The target was a type II toxin-antitoxin system RelE family toxin from Burkholderiales.

Target sequence: MTNQALKACKTLDAKQYRQVVSAILGLLTNPEPHDSQLMRGASRGERRLDVGEYRVIYAIAGETVEILVVGKRNGDEVYKIWERMS

Starting nanobody, numbered sequentially along the chain: QVQLQESGGGLVQAGGSLRLSCAASGILSNILFVAWYRQTPGKQRERIAIIFSDGVTEYVDSVKGRFTISRDDAKNTMYLQMNSLIPEDTAVYYCNLATMTGRIIRPFWGRGTQVTVSS

Modelled complex:
């Protein structure tokens, strides 16, 4: 079982970690917040959400959230990771 | 399937205390967070306390110093100790947690318990 998102979260400092987890918590009650965006080329409605210096790529399935990528907001890095997974 | 059940709500006079419990039935692993929400009629649920998987707690300003969230993993139970209650704390209180299996985050909600604080 791949845990790229969890591994990325382990490299965060405590404040960044709690910010990312709090944003994910928000997605459970509001899956398409104003500051999320549909991913270009998404086949499952994947969206991105920026949290501080980090970007989270996720998908909604019913009442669950699938966290696909967590990474720094650097150019195309997170997008490239997501593309290789797709 | 995991189910959450709150208990410990009721009527209390201002200045009093209550301890809410949230018992989980079923197997809970890889918990990301545990939280308490409250809701008054006509308003959205407000998250008032959270405990993260690393044990750090956060509270909204209106309850900070008066409420304490904790958990007892051996009993699969989460608690909210509420001290120095005021009438503005009157609400339905909900426990909430989420688990992560692989990449999937799944929420669980209790049915809520009423807390009423009389002046």
């Amino acid at each position: 079982m791949t845990n790229q998102a969890l591994k990325a979260c382990k490299t965060l400092d405590a404040k960044q970690y709690r910010q990312v987890v709090s944003a994910i918590l928000g997605l459970l009650t509001n899956p398409e917040p104003h500051d999320s965006q549909l991913m270009r080329g998404a086949s499952r409605g994947e969206r991105r959400l920026d949290v501080g210096e980090y970007r989270v790529i996720y998908a909604i399935a019913g009442e669950t959230v699938e966290i696909l990528v967590v990474g720094k907001r650097n150019g195309d890095e997170v997008y490239k990771i997501w593309e290789r997974m797709s | 399937q995991v189910q959450l059940q709150e208990s410990g709500g009721g009527l209390v006079q201002a200045g009093g205390s209550l301890r809410l419990s949230c018992a989980a039935s079923g197997i809970l692993s890889n918990i990301l967070f545990v939280a308490w929400y409250r809701q008054t009629p006509g308003k959205q649920r407000e998250r008032i306390a959270i405990i993260f998987s690393d044990g750090v707690t956060e509270y909204v300003d209106s309850v900070k110093g008066r409420f304490t969230i904790s958990r007892d993993d051996a009993k699969n139970t989460m608690y909210l100790q509420m001290n120095s209650l005021i009438p503005e704390d009157t609400a339905v209180y909900y426990c909430n947690l989420a688990t992560m299996t692989g990449r999937i985050i799944r929420p669980f909600w209790g049915r809520g318990t009423q807390v009423t604080v009389s002046s």

All structures and binding effects came from computation on modelled interfaces, and none was measured.

Trial 1 combined G102R, R103Q and I104M in the binder's CDR3, and predicted affinity fell. In the starting design, G102 had grazed target M1 and N3, and I104 had rested on target T64 and E66. Binder R103 had lain along target strand residues E66 to L68, with a salt bridge to E66 and a backbone hydrogen bond to I67. Glutamine could not supply that charge, but the variant had no reliable pose and no single cause could be assigned.

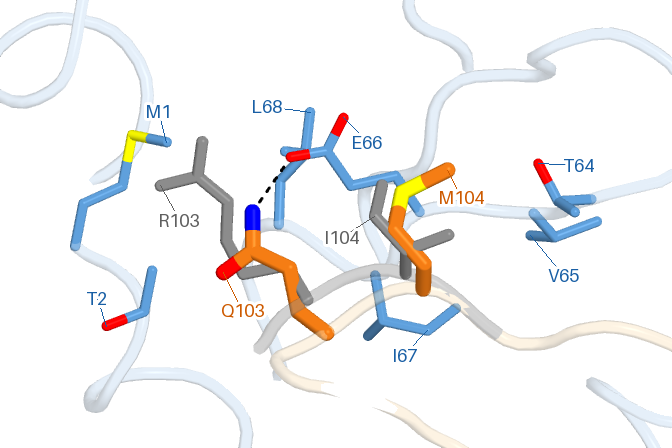
R103Q and I104M near target T64 to L68, with old side chains gray, new ones orange and target residues blue. Dashes in these pictures mark polar contacts in a single prediction; the text counts only contacts that most of the models share.

Trial 2 made I104L alone in the starting design, and computed binding probably went down. Leucine kept the contact with target E66 but lost T64, while binder R103 picked up target M1. A side chain branched at its β-carbon, as isoleucine is, may have suited this strand-like stretch better.

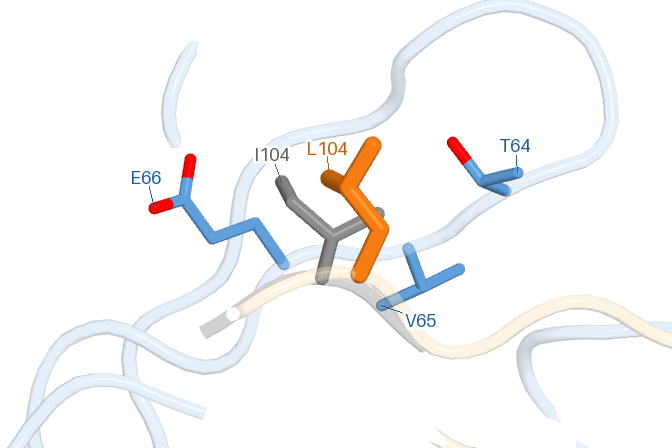
I104L beside target T64, V65 and E66.

Trial 3 introduced M100W, I104T and I105V, which together were predicted to stabilize the complex. Binder M100 had touched target L6, whereas tryptophan spread across A5, L6, C9, I24 and I67, a largely nonpolar patch where helices met a strand. Binder T104 kept T64 but left E66. V105 retained the backbone hydrogen bond to target V65 and the packing on L28, exchanging I67 for I24. Elsewhere, binder L32 gained target V21, and R103 lost its salt bridge. Burial of the large indole ring was a plausible source of the gain, though it was not tested alone. This design became the running best.

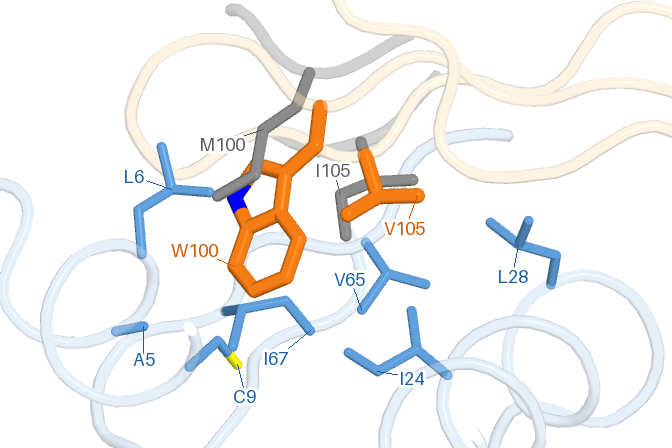
M100W and I105V among target A5, L6, C9, I24, L28, V65 and I67.

In trial 4, G102D, R103Y and P107A were expected to reduce affinity sharply. Binder G102 had lain lightly against target N3 and L6, R103 had paired with the backbone of I67, and P107 had packed on L28, E63 and T64. No dependable pose emerged. Removing the proline ring might have loosened the loop, but its effect could not be separated from the others.

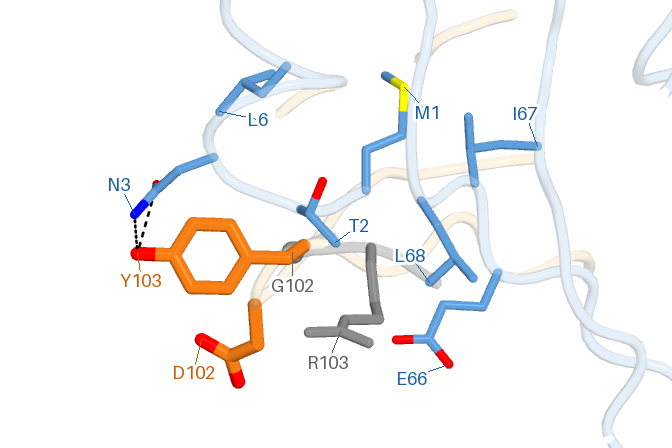
R103Y and G102D near target M1 to N3, L6 and E66 to L68.

Trial 5 placed S29L in CDR1, leaving predicted affinity about the same. Neither serine nor leucine made steady contact with the target, so the added nonpolar surface apparently had nothing to cover. The substitution was not kept.

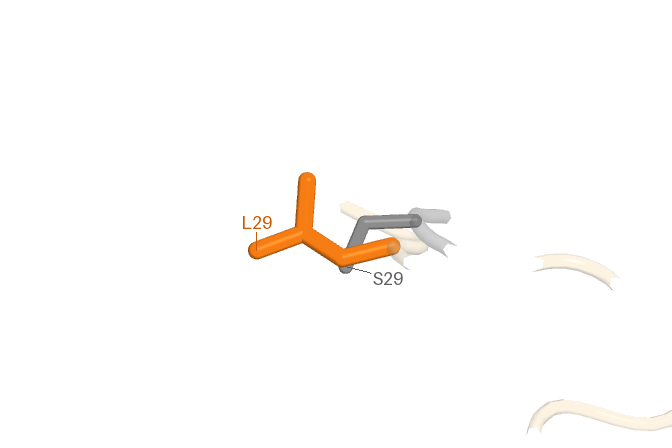
S29L, with no target residue close enough to be drawn.

With F52E, W100L and R103N in trial 6, computed binding went down steeply. The binder's F52, in CDR2, had packed on target helix residues R18 and V21, W100 had covered the nonpolar patch, and R103 had bonded to the I67 backbone. The variant could not be placed with confidence. Losing aromatic packing at both sites was a reasonable but unconfirmed explanation.

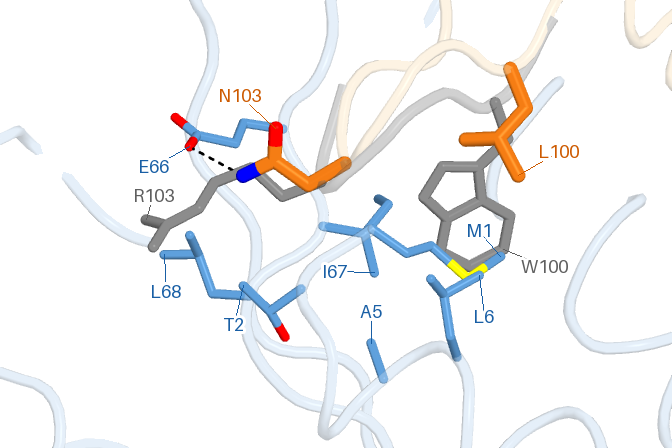
R103N and W100L near target A5, L6 and E66 to L68.

Trial 7 brought I31V and F33A into CDR1 and I50T into CDR2, and predicted affinity rose. Binder position 31 stayed clear of the target, and position 50 still only brushed target L25. Alanine at 33 kept L25 but gave up the phenylalanine's contact with L28, while binder W100 lost target A5, C9 and I24. These losses did not explain the gain, although smaller side chains may have eased crowding against the helix. All three substitutions passed into the running best.

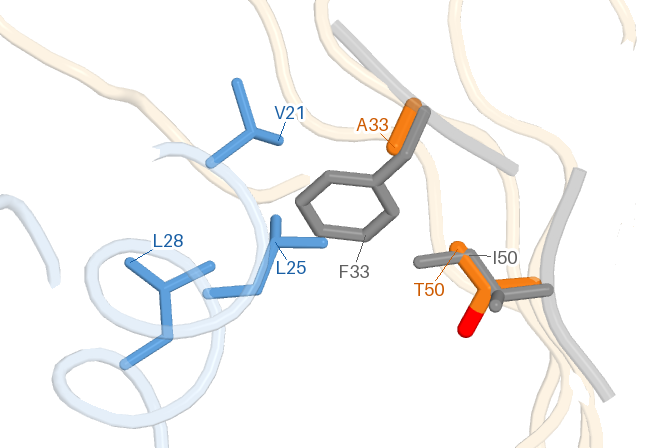
F33A and I50T facing target V21, L25 and L28.

Trial 8 tested F52L, with little change in computed binding. Leucine held on to target R18 but let go of V21 and S22, and binder L32 gained target L25. The aromatic ring thus seemed dispensable here, and the running best stayed as it was.

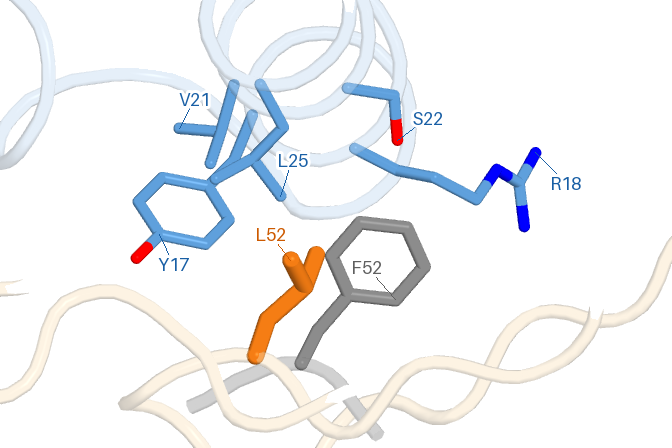
F52L near target Y17, R18, V21, S22 and L25.

In trial 9, the CDR3 substitution A98G was predicted to destabilize the complex. The alanine had made only glancing contact with target L25 and L28, and glycine made no steady contact. Binder A33 also lost L25, although framework R47 gained target S22. The methyl group may have filled a small space beside the leucines, or limited the flexibility of the loop's base.

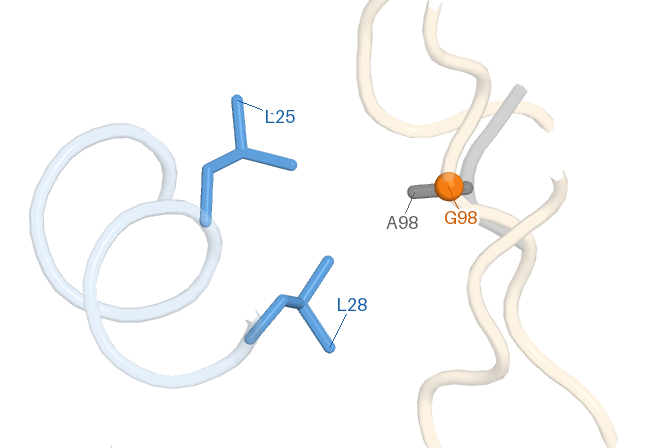
A98G opposite target L25 and L28.

G102M, the sole substitution of trial 10, was expected to enhance affinity. Where glycine had only skimmed target N3, M102 formed a hydrogen bond to it through the binder's backbone. Binder W100 regained target A5, C9 and I24, while R103 stopped packing on E66. Since the new bond did not use the methionine side chain, the benefit probably came from a better-seated loop. This variant became the running best.

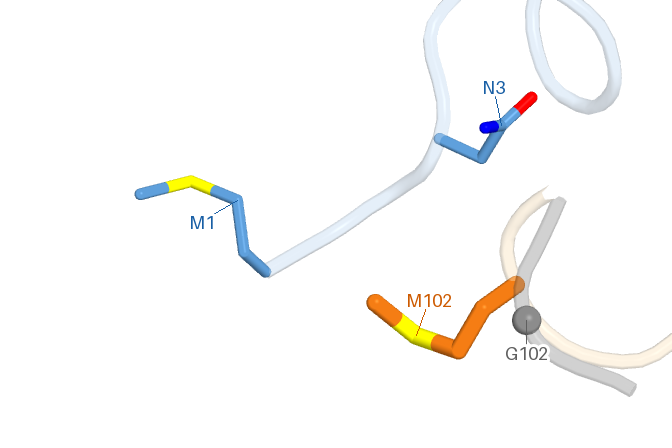
G102M beside target M1 and N3.

Trial 11 made R106A in CDR3, and computed binding went down. Alanine still touched target T64, as arginine had, but the loop's other contacts changed. Binder W100 left target A5, C9 and I24 for M1, and binder T101 and R103 formed backbone hydrogen bonds with M1. The arginine may have helped hold the loop in place, a role its direct contact did not reveal.

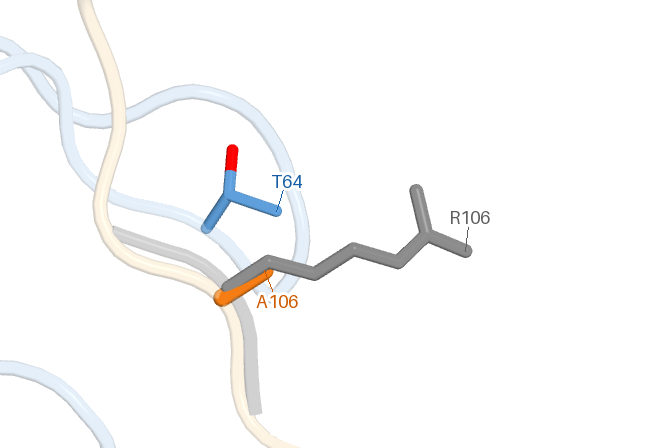
R106A next to target T64.

Trial 12 tested S53A in CDR2, and predicted affinity barely moved. The serine's hydrogen bond to target Y17 disappeared, and alanine made no steady contact. That bond may have been worth little more than one to water. The running best kept its serine.

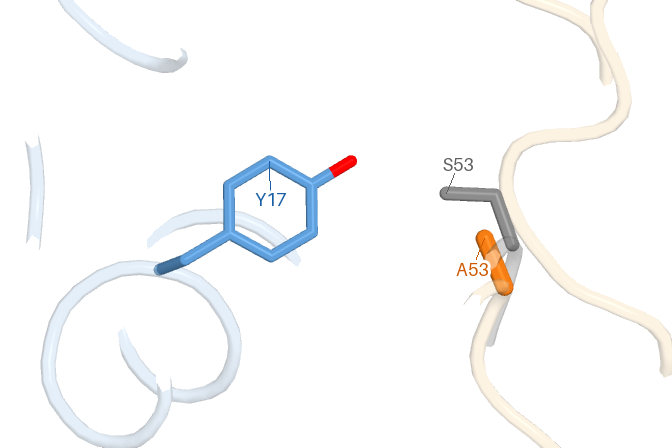
S53A near target Y17.

Trial 13 joined F52R, S53R and R103H, which were predicted to leave the complex about as stable as before. Binder R52 packed on target Y17 instead of R18 and V21, and R53 lost the bond to Y17. H103 preserved the backbone bond to target I67 while adding packing and a hydrogen bond to E66, which binder T104 also bonded. Target R18 lost binder V56 but gained packing and a salt bridge with binder E58. Gains and losses may have cancelled, and the set was not adopted.

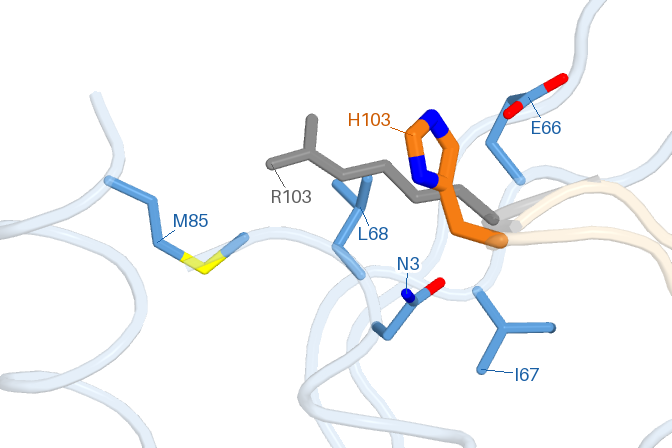
R103H near target N3, E66, I67, L68 and M85.

In trial 14, F52E, W100M and R106L lowered predicted affinity greatly. Binder E52 kept target V21 but lost R18, despite their opposite charges, and L106 still packed on T64. M100 retained only I67 of the patch that tryptophan had covered. That loss was the most conspicuous, although the other substitutions could have contributed.

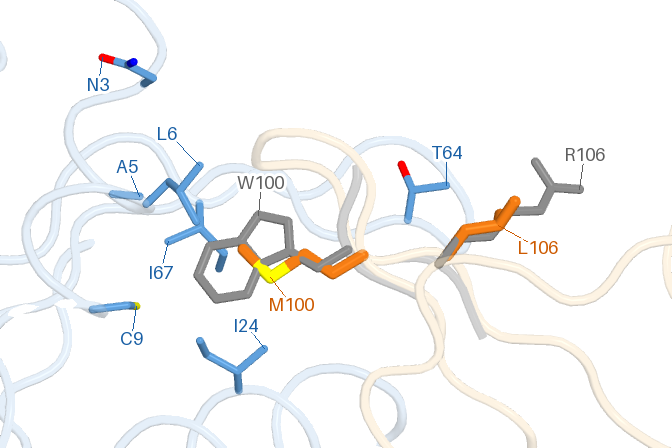
W100M and R106L near target A5, L6, C9, I24, T64 and I67.

Trial 15 combined L32S, V105A and R106Y, which were predicted to destabilize the complex severely. The pose shifted. Binder A105 moved from target I24 and L28 to T64, and Y106 left T64 to take over the L28 packing and the backbone bond to V65, suggesting that the paired strands had slipped out of register. Binder S32 kept target V21 and added a hydrogen bond to Y17, while binder A35, Y37 and N96 found contacts at target L25 or L28. These evidently did not compensate for the disruption, in which binder W100 lost A5 and I67, and A33 lost L25.

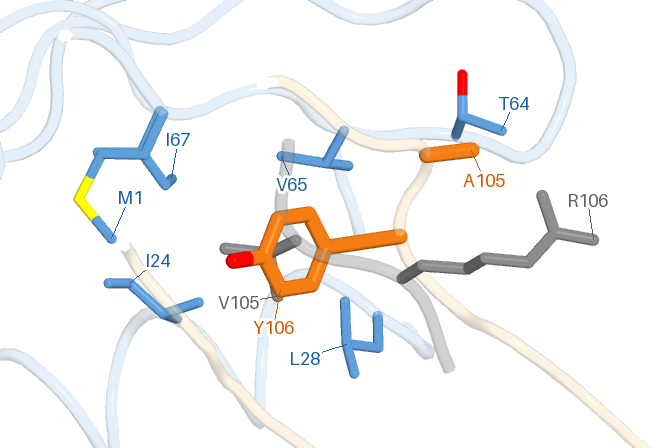
R106Y and V105A near target I24, L28, T64, V65 and I67.

Trial 16 made T50F, F52L and T104V, and computed binding stayed roughly level. Binder position 50 traded a faint contact with target L25 for one with S22, L52 kept R18 but not V21, and binder R47 lost L25. V104 packed on target T64 just as the similarly shaped threonine had, suggesting that the hydroxyl mattered little. The running best was unchanged.

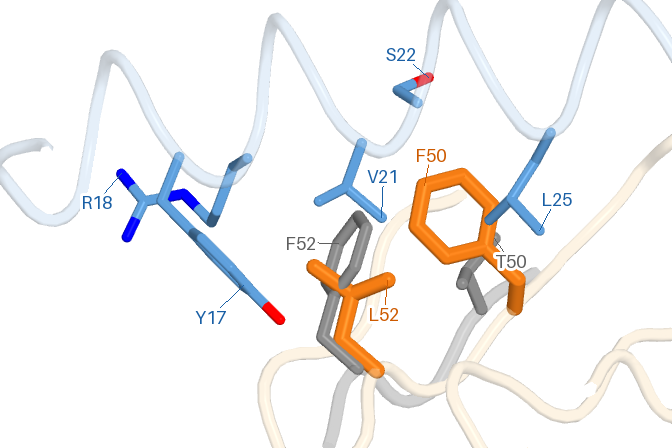
F52L and T50F facing target Y17, R18, V21, S22 and L25.

The best design overall was that of trial 10, carrying I31V, F33A, I50T, M100W, G102M, I104T and I105V. Its modelled interface was confident, and its predicted affinity was far above that of the start.

Final sequence: QVQLQESGGGLVQAGGSLRLSCAASGILSNVLAVAWYRQTPGKQRERIATIFSDGVTEYVDSVKGRFTISRDDAKNTMYLQMNSLIPEDTAVYYCNLATWTMRTVRPFWGRGTQVTVSS

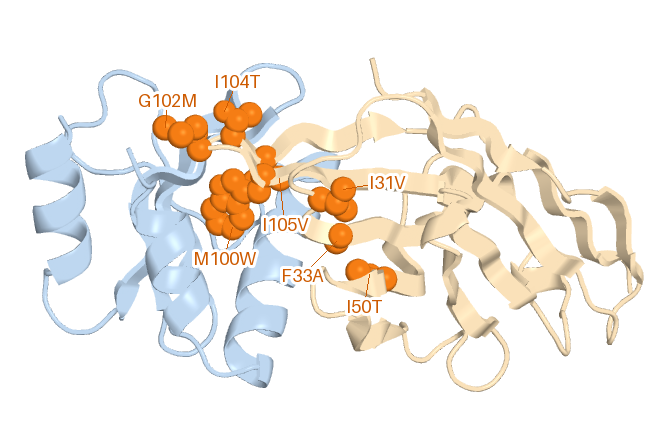
The whole final complex, with the target pale blue, the binder pale orange and side chains that differ from the start as orange spheres.

The predictions favored a CDR3 paired with the target's strand, through backbone bonds from binder 103 to I67 and from 105 to V65. Around this pairing, the preferred binder had a large aromatic residue at 100 over target A5, L6, C9, I24 and I67, methionine rather than glycine at 102, a β-branched residue at 104, valine at 105 against target I24 and L28, and arginine and proline at 106 and 107. Against the helix bearing target V21 and L25, it had leucine at 32, alanine at 98 and, as part of a joint change, small residues at 33 and 50. Binder positions 29 and 53 appeared tolerant, 52 accepted leucine, and a salt bridge to target E66 was not required. The changes to avoid were glycine at 98, alanine at 106 and probably leucine at 104, along with combinations that shrank W100 or shifted the strand pairing.